A binder for this site on the WXG100 family type VII secretion target from Actinomycetes had to cover a long, mostly helical strip of aliphatic and aromatic side chains while accommodating the charged arginines along its edges.

Target sequence: MIISGTIALDPAAHAATTAAVRLRLEHLEERRRAAELSVERVLTTWRGDAAELFRTRWEEWNRGALAVIDQLSVAADGLDHARRSLAATDAESEQSTVRLTGRLG

Starting binder sequence: IDLEELFKIAKKNMKLTKKLFSLIEEVIDEDEEISKEPVKEIMKIIKDKFDKDLKKILKELKKLFN

Predicted starting complex, target first:
Amino acid sequence: MIISGTIALDPAAHAATTAAVRLRLEHLEERRRAAELSVERVLTTWRGDAAELFRTRWEEWNRGALAVIDQLSVAADGLDHARRSLAATDAESEQSTVRLTGRLG
Amino acid sequence: IDLEELFKIAKKNMKLTKKLFSLIEEVIDEDEEISKEPVKEIMKIIKDKFDKDLKKILKELKKLFN
């Protein structure tokens, strides 16, 4: 990966950011689940055209939230893979698509 | 790792939050059958917690790649 800005590639900072992402990912799932439970409860008694529109909008949001959570998990896995490659050596050729590079980043 | 795709779907999901919030504001004022407190709690979870945490994650990821 090639980084041309002022951001430095530091293995310790990389690992800390990956850990923070994973922790926040757990929080996102908890919040999605909490919202889901509340929606299910509301929809047990709420009826009518407005309730159906709310259900549709909620389902769109929920599907989007699940996609975001999935992509964050993929990103965290990719960060862990890149970190292991940096630790082993800077002989990583896929850096052009990830924008993570070896020692100076 | 494709941060462009992640940012794109995150922005789309935040737009869905706005659509949901707008609908809720309209519905709460007109529909007497709905219990307002559970709906307000849903919006608080989505807007004040989920979207907020998502923004923080995106900011942290940006530090690594920009």
């Amino acid at each position: 990966m090639i980084i041309s800005g002022t951001i430095a590639l530091d293995p310790a900072a990389h690992a800390a950011t990956t850990a923070a992402v994973r922790l926040r990912l757990e929080h996102l799932e908890e919040r999605r689940r909490a919202a889901e439970l509340s929606v299910e409860r509301v929809l047990t008694t709420w009826r009518g055209d407005a309730a159906e529109l709310f259900r549709t909008r909620w389902e769109e949001w929920n599907r989007g939230a699940l996609a975001v959570i999935d992509q964050l998990s993929v990103a965290a896995d990719g960060l862990d893979h890149a970190r292991r490659s940096l630790a082993a050596t800077d002989a990583e050729s896929e850096q052009s698509t990830v924008r993570l590079t070896g020692r100076l980043g | 790792i494709d941060l462009e795709e992640l940012f794109k779907i995150a922005k789309k999901n935040m737009k869905l939050t706005k659509k949901l919030f707008s609908l809720i504001e309209e519905v709460i004022d007109e529909d007497e059958e709905i219990s307002k407190e559970p709906v307000k709690e849903i919006m608080k979870i989505i807007k004040d917690k989920f979207d907020k945490d998502l923004k923080k994650i995106l900011k942290e990821l940006k530090k690594l790649f920009n």

The binder was a 66-residue miniprotein with two helices. The first ran along target residues from Trp46 to Leu72, the connecting loop met target Trp46, and the second ran back past target Val42, Arg31 and Val21. All structures and outcomes here were predicted by computation, and none was measured. Each design was made from, and compared with, the best sequence up to that point, called the parent sequence.

## Design 1

I1D+E33Y reduced predicted binding. Binder Ile1 had rested against target Ala75, Gly78 and Leu79, whereas aspartate found no lasting partner. Binder position 33 made no stable contact as either glutamate or tyrosine. Placing a charge by a nonpolar patch was a plausible cost, though the changes were not tested separately.

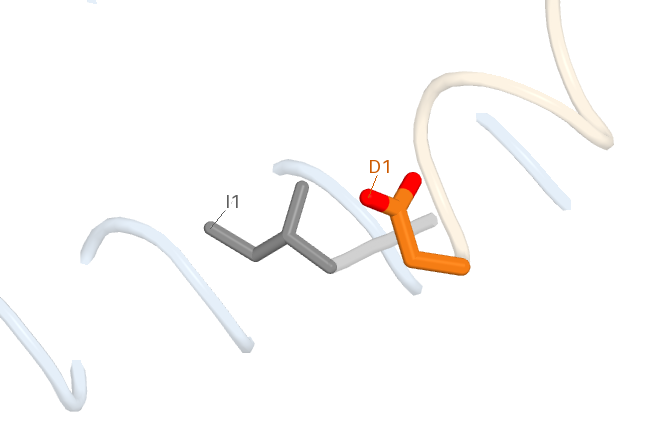
I1D, with the old binder laid onto the new pose, the old side chain gray and the new one orange; target residues, blue in other close-ups, were too distant to draw. In every panel, a dashed line is a polar contact in that particular model; the discussion ignores those that don't recur across predictions.

## Design 2

T17M+P38I was expected to help, and it became the parent sequence. In the second helix, binder Pro38 had only grazed target Val42, while isoleucine settled against target Ser38, Arg41 and Val42. Binder Met17 gave up threonine's hydrogen bond to target Trp61 and only brushed that ring. Isoleucine offers more nonpolar surface than proline and generally suits a helix better, which may have outweighed the lost bond.

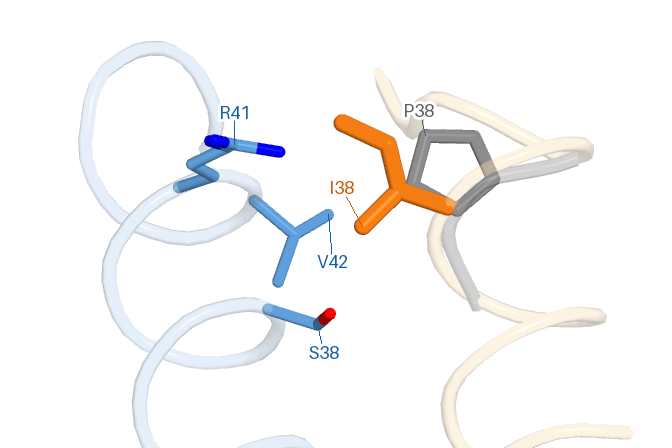
P38I beside target Ser38, Arg41 and Val42.

## Design 3

With S35Y+D53A, predicted binding fell. Binder Asp53 had formed salt bridges with target Arg24 and Arg31, but alanine scarcely reached target Leu28 and Arg31. Tyr35 in the binder loop gained contact with target Val42 and Trp46, apparently too little to offset the short side chain at binder position 53 and contacts lost along the first helix.

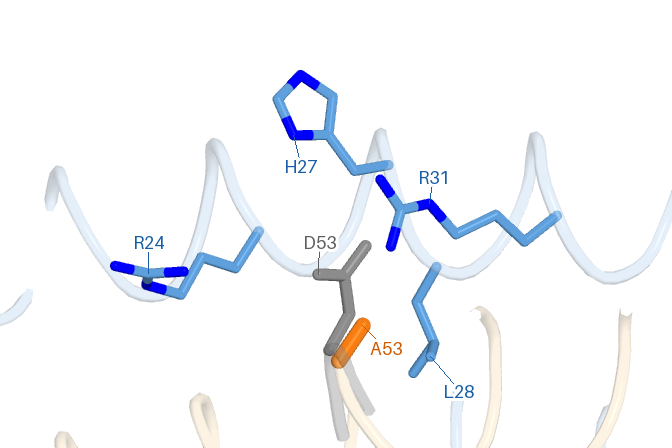
D53A with target Arg24, His27, Leu28 and Arg31.

## Design 4

S35W+I42N was expected to hurt badly. Binder Ile42 had lain against target Ser38 and Val39, and binder Ser35 had just reached target Val42. The variant could not be placed reliably, so its contacts were unknown. Either a polar amide on the helix's nonpolar face or a bulky ring in the loop could have been responsible.

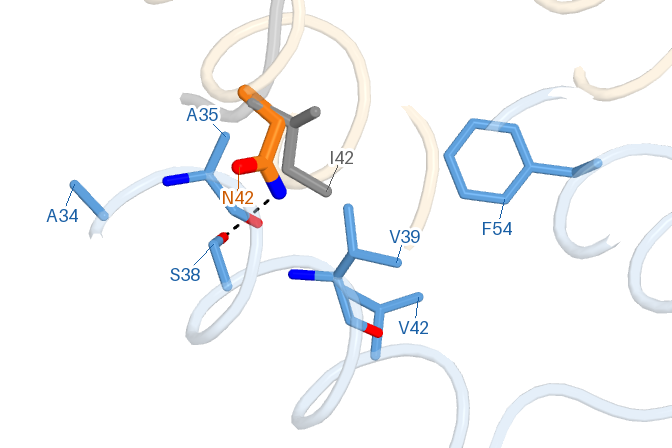
I42N near target Ser38, Val39, Val42 and Phe54.

## Design 5

Predicted binding dropped steeply with F50I+L54D+L64K. Binder Phe50 had bridged target helices through residues including Leu28 and Trp61, while binder Leu54 had met target Val68 and binder Leu64 had met target Thr17 and Leu79. No dependable complex emerged. Removing a ring and adding charges probably disrupted the second helix's hydrophobic face.

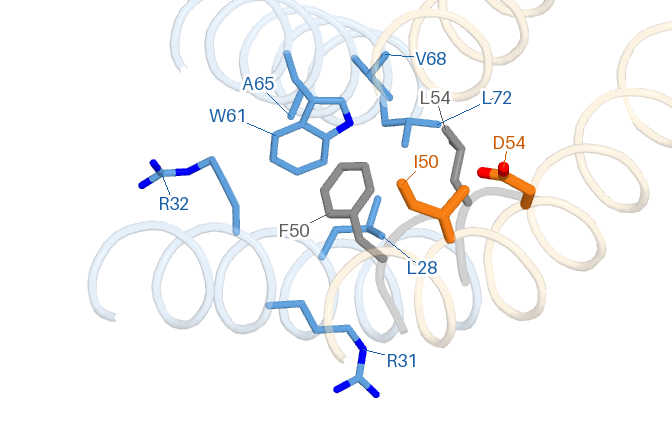
F50I+L54D laid onto the earlier pose, near target Leu28, Arg31, Trp61 and Val68.

## Design 6

I9F+N13Y+K19D greatly reduced predicted binding. Binder Tyr13 hydrogen-bonded to target Trp61 and reached target Val68, but binder Phe9 lost isoleucine's contact with target Gln71. Binder Asp19 gave up lysine's salt bridge to target Glu60, a residue it may have repelled. Attractive new contacts at one position thus did not ensure a better interface overall.

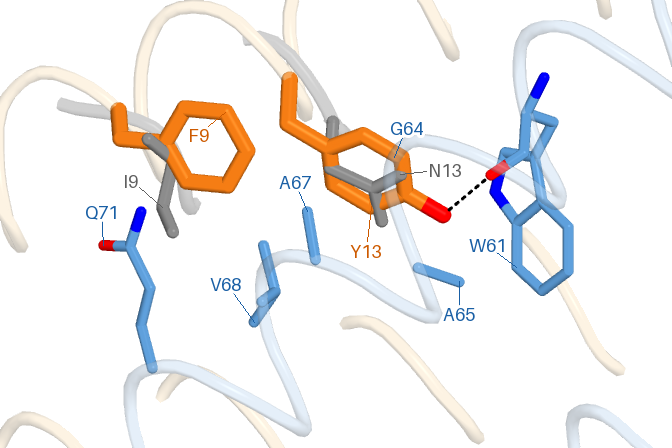
N13Y+I9F beside target Trp61, Gly64, Ala65, Ala67, Val68 and Gln71.

## Design 7

I1A+I9T+I45V brought a large loss in predicted binding. Binder Ile9 had spanned target Ala67, Val68 and Gln71, of which threonine kept only Val68. Binder Ala1 lost target Leu79, and binder Val45 no longer held against target Arg31, Ala34 and Ala35. Every replacement was smaller, suggesting a cumulative loss of buried surface.

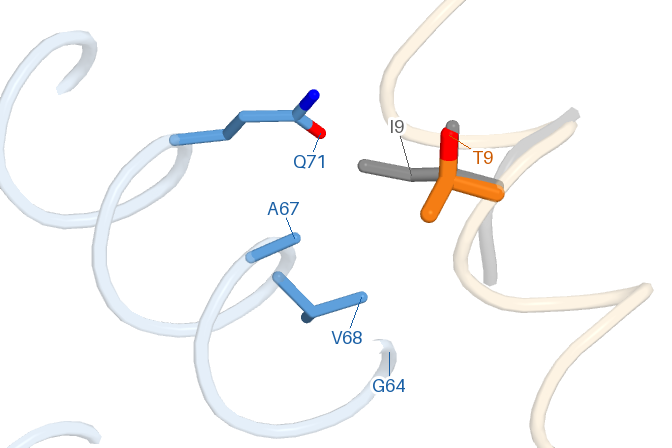
I9T with target Gly64, Ala67, Val68 and Gln71.

## Design 8

After L20V+L64A, predicted binding was much weaker. Binder Leu20 had reached target Phe54, Arg57 and Trp58, whereas valine retained the arginine and missed the aromatic rings. Binder Ala64 only skimmed target Thr17 and Leu79. Both replacements were nonpolar, so the likely problem was insufficient reach.

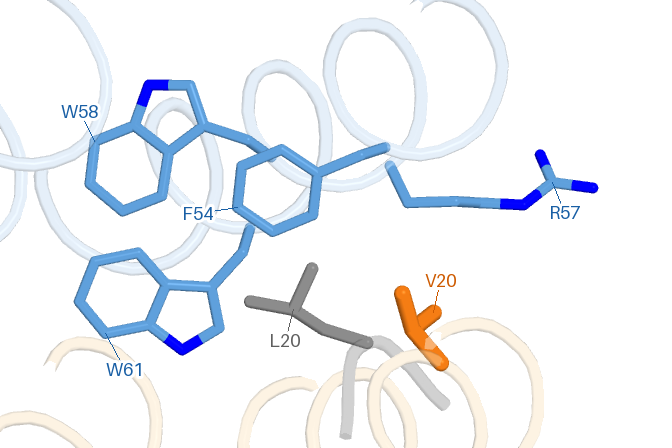
L20V facing target Phe54, Arg57, Trp58 and Trp61.

## Design 9

L16Y+I45N left predicted binding about unchanged, and the parent sequence was kept. Binder Tyr16 covered target Glu60 and Trp61 as leucine had. Binder Asn45 retained target Ala35 but lost Arg31 and Ala34. At least alongside Tyr16, binder position 45 therefore seemed not to require a large hydrophobic side chain.

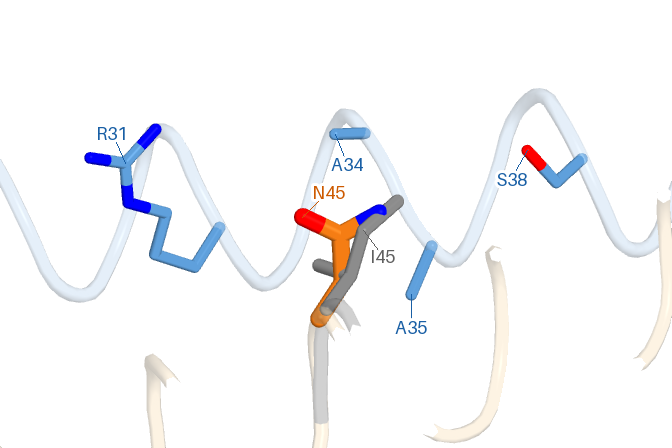
I45N beside target Arg31, Ala34, Ala35 and Ser38.

## Design 10

L23I+I45M+K56Q was expected to hurt considerably. Binder Ile23 kept target Leu53 but lost leucine's contacts with target Phe54 and Arg57. Binder Met45 still met target Arg31 and Ala35, and binder Gln56 stayed against target Arg24 without lysine's like charge. Since position 45 had tolerated asparagine, the altered branching at position 23 was a reasonable, unproven suspect.

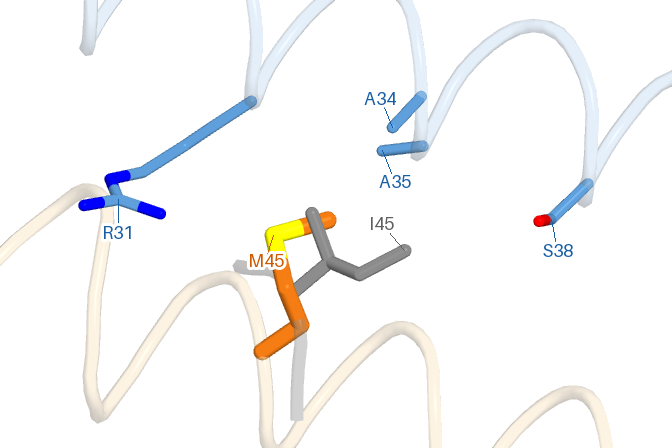
I45M beside target Arg31, Ala34, Ala35 and Ser38.

## Design 11

I34L+N66D sharply lowered predicted binding. Ile34 in the binder loop had leaned on target Trp46, and leucine did not maintain that contact. The binder's terminal residue 66 had no stable partner before or after. The loop may have depended on isoleucine's shape, although the contacts did not fully explain so large an effect.

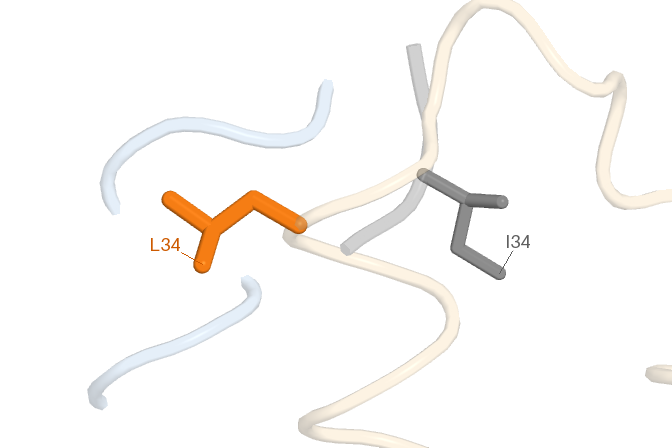
I34L, with the old binder laid onto the new pose and no target residue near enough to draw.

## Design 12

Predicted binding was far poorer with I38F+F50L+L64T. The binder adopted a different pose, in which its Phe38 and Thr64 had no lasting target contact. Binder Leu50 kept only target Trp61 from phenylalanine's broad patch. Because the whole binder moved, these losses could have been either causes or consequences.

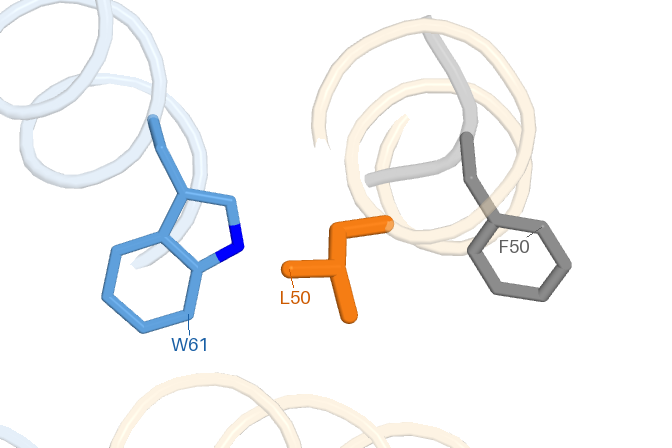
F50L near target Trp61, with the old binder laid onto the new pose.

## Design 13

I42V+L64G reduced predicted binding. Binder Val42 preserved the contacts with target Ser38 and Val39, while binder Gly64 lost target Thr17 and Leu79. Glycine has no side chain to bury and tends to destabilize helices, making it the likelier source of the loss.

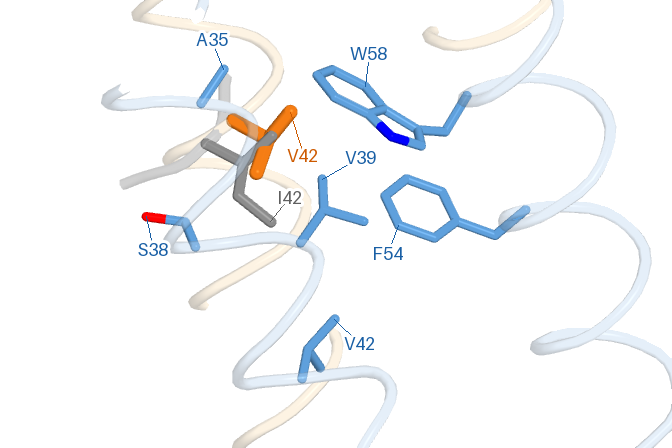
I42V among target Ser38, Val39, Val42, Phe54 and Trp58.

## Design 14

L20F+I46V+L54S was expected to hurt severely. In the parent sequence, binder Leu20 and Ile46 had together covered target Phe54, Trp58 and Trp61, and binder Leu54 had met target Val68. The variant had no trustworthy placement. Crowding at binder position 20 and lost nonpolar bulk at 46 and 54 were possible reasons.

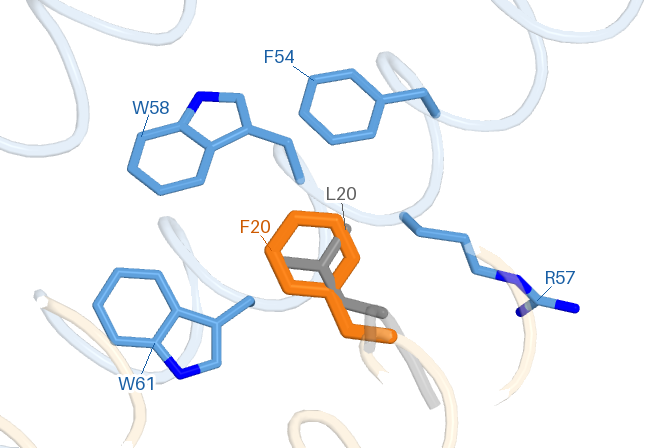
L20F with target Phe54, Arg57, Trp58 and Trp61.

## Design 15

M43K+K49Y+E60M improved predicted binding, and all three changes joined the parent sequence. Binder Lys49 had held a positive charge beside target Arg31. Tyrosine removed that charge, lay against target Leu28, Arg31, Trp61 and Ala65, and hydrogen-bonded to the Ala65 backbone, taking over some contacts from binder Phe50.

Binder Met60 reached target Ala20 and Val21, where glutamate had made no stable contact, and binder position 43 remained unengaged. Binder Asp48 also gained a salt bridge to target Arg31. Better charge pairing and added nonpolar coverage may both have contributed.

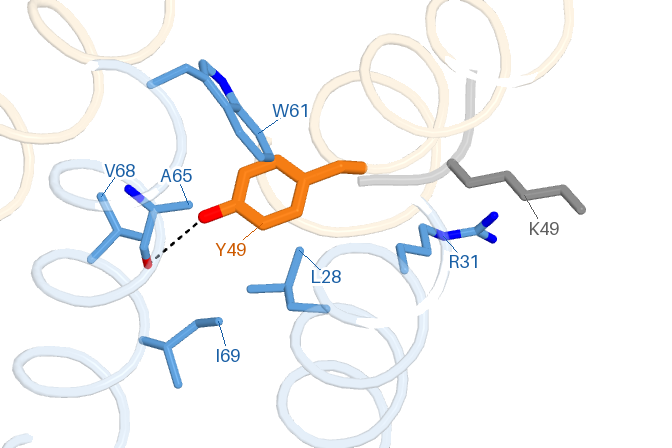
K49Y near target Leu28, Arg31, Trp61 and Ala65, with the old binder laid onto the new pose.

## Design 16

N13Q+Y49E+K56E was expected to hurt. Binder Glu49 formed a salt bridge with target Arg31 but lost tyrosine's contacts with target Leu28, Trp61 and Ala65, and binder Asp48 lost its own bridge to that arginine. Binder Gln13 added contact with target Val68, while binder Glu56 stayed against target Arg24. Complementary charge seemed an inadequate substitute for the ring.

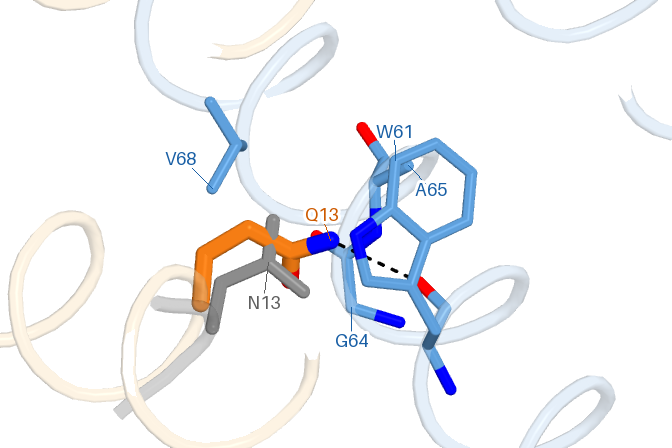
N13Q beside target Trp61, Gly64, Ala65 and Val68.

## Design 17

I9Q+E33Q cut predicted binding substantially. Binder Gln9 kept target Val68 but lost Ala67 and Gln71, as threonine had. In the current parent sequence, binder Glu33 had touched target Trp46 and hydrogen-bonded to the target Arg47 backbone, and glutamine did neither. Both losses could have mattered.

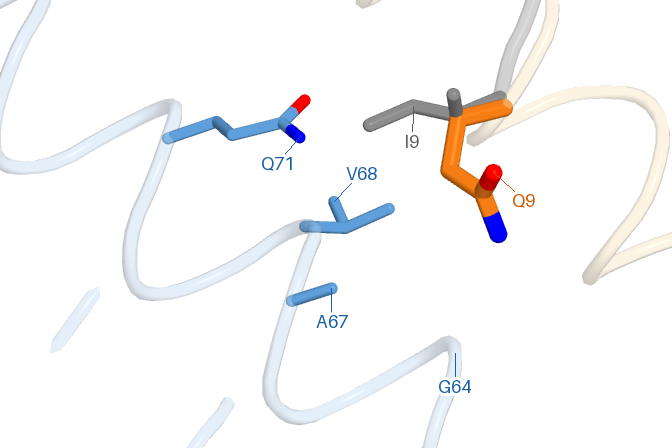
I9Q with target Gly64, Ala67, Val68 and Gln71.

## Design 18

With V39M+D53L+F65Y, predicted binding was essentially the same, so the changes were not kept. Binder Leu53 traded aspartate's salt bridges for packing against target Arg24, His27, Leu28 and Arg31. Binder Met39 engaged target Val42, Trp46 and Phe54, and binder Tyr65 added a hydrogen bond to the target Ala75 backbone. These gains may have balanced the lost charge pairs.

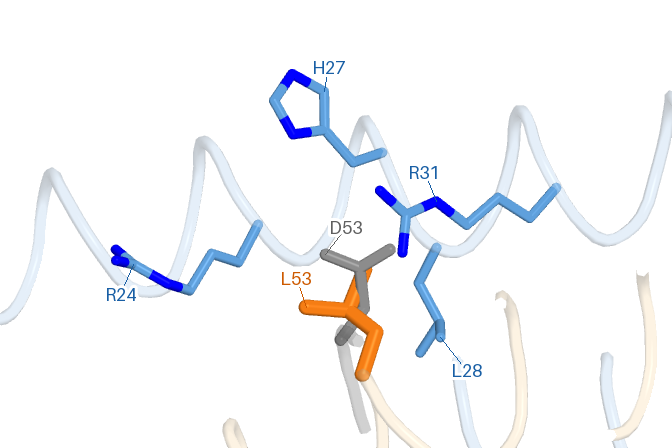
D53L with target Arg24, His27, Leu28 and Arg31.

## What the predictions favored

Design 15, carrying T17M+P38I+M43K+K49Y+E60M, was the best overall. Its interface was modelled with confidence, and its predicted binding was far better than that of the starting binder.

Best sequence: IDLEELFKIAKKNMKLMKKLFSLIEEVIDEDEEISKEIVKEIKKIIKDYFDKDLKKILKMLKKLFN

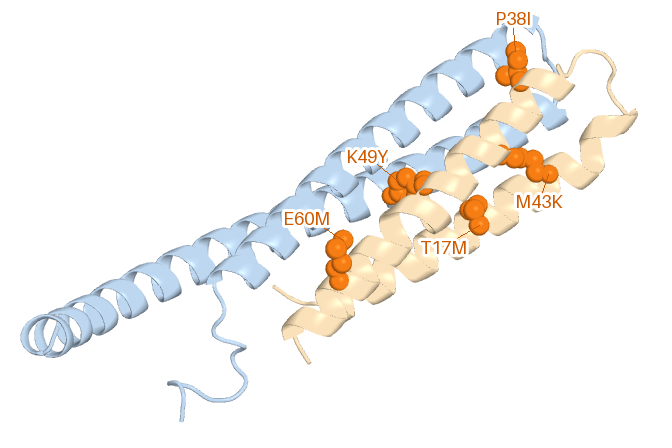
The whole final complex, with the target pale blue, the binder pale orange and side chains that differ from the start as orange spheres.

The predictions favored a continuous nonpolar face across both binder helices, although changes always came in groups and individual roles remained inferences. Binder Leu20, Leu23 and Ile46 covered the target's aromatic cluster of Phe54, Trp58 and Trp61. Isoleucine suited binder position 9 by target Val68, position 34 by target Trp46, and positions 38 and 42 by target Val42. Binder Phe50, Leu54, Met60 and Leu64 extended this hydrophobic face along the second helix.

Near the target's arginines, the predictions favored tyrosine over either charge at binder position 49, where it combined ring packing with a backbone hydrogen bond. Binder Asp48 and Asp53 supplied salt bridges, though leucine at 53 was tolerated alongside other changes, as were tyrosine at 16 and asparagine at 45. The changes to avoid were those that recurred in designs with reduced predicted binding: shortening the main hydrophobic side chains, altering their branching, or replacing them with polar or charged groups.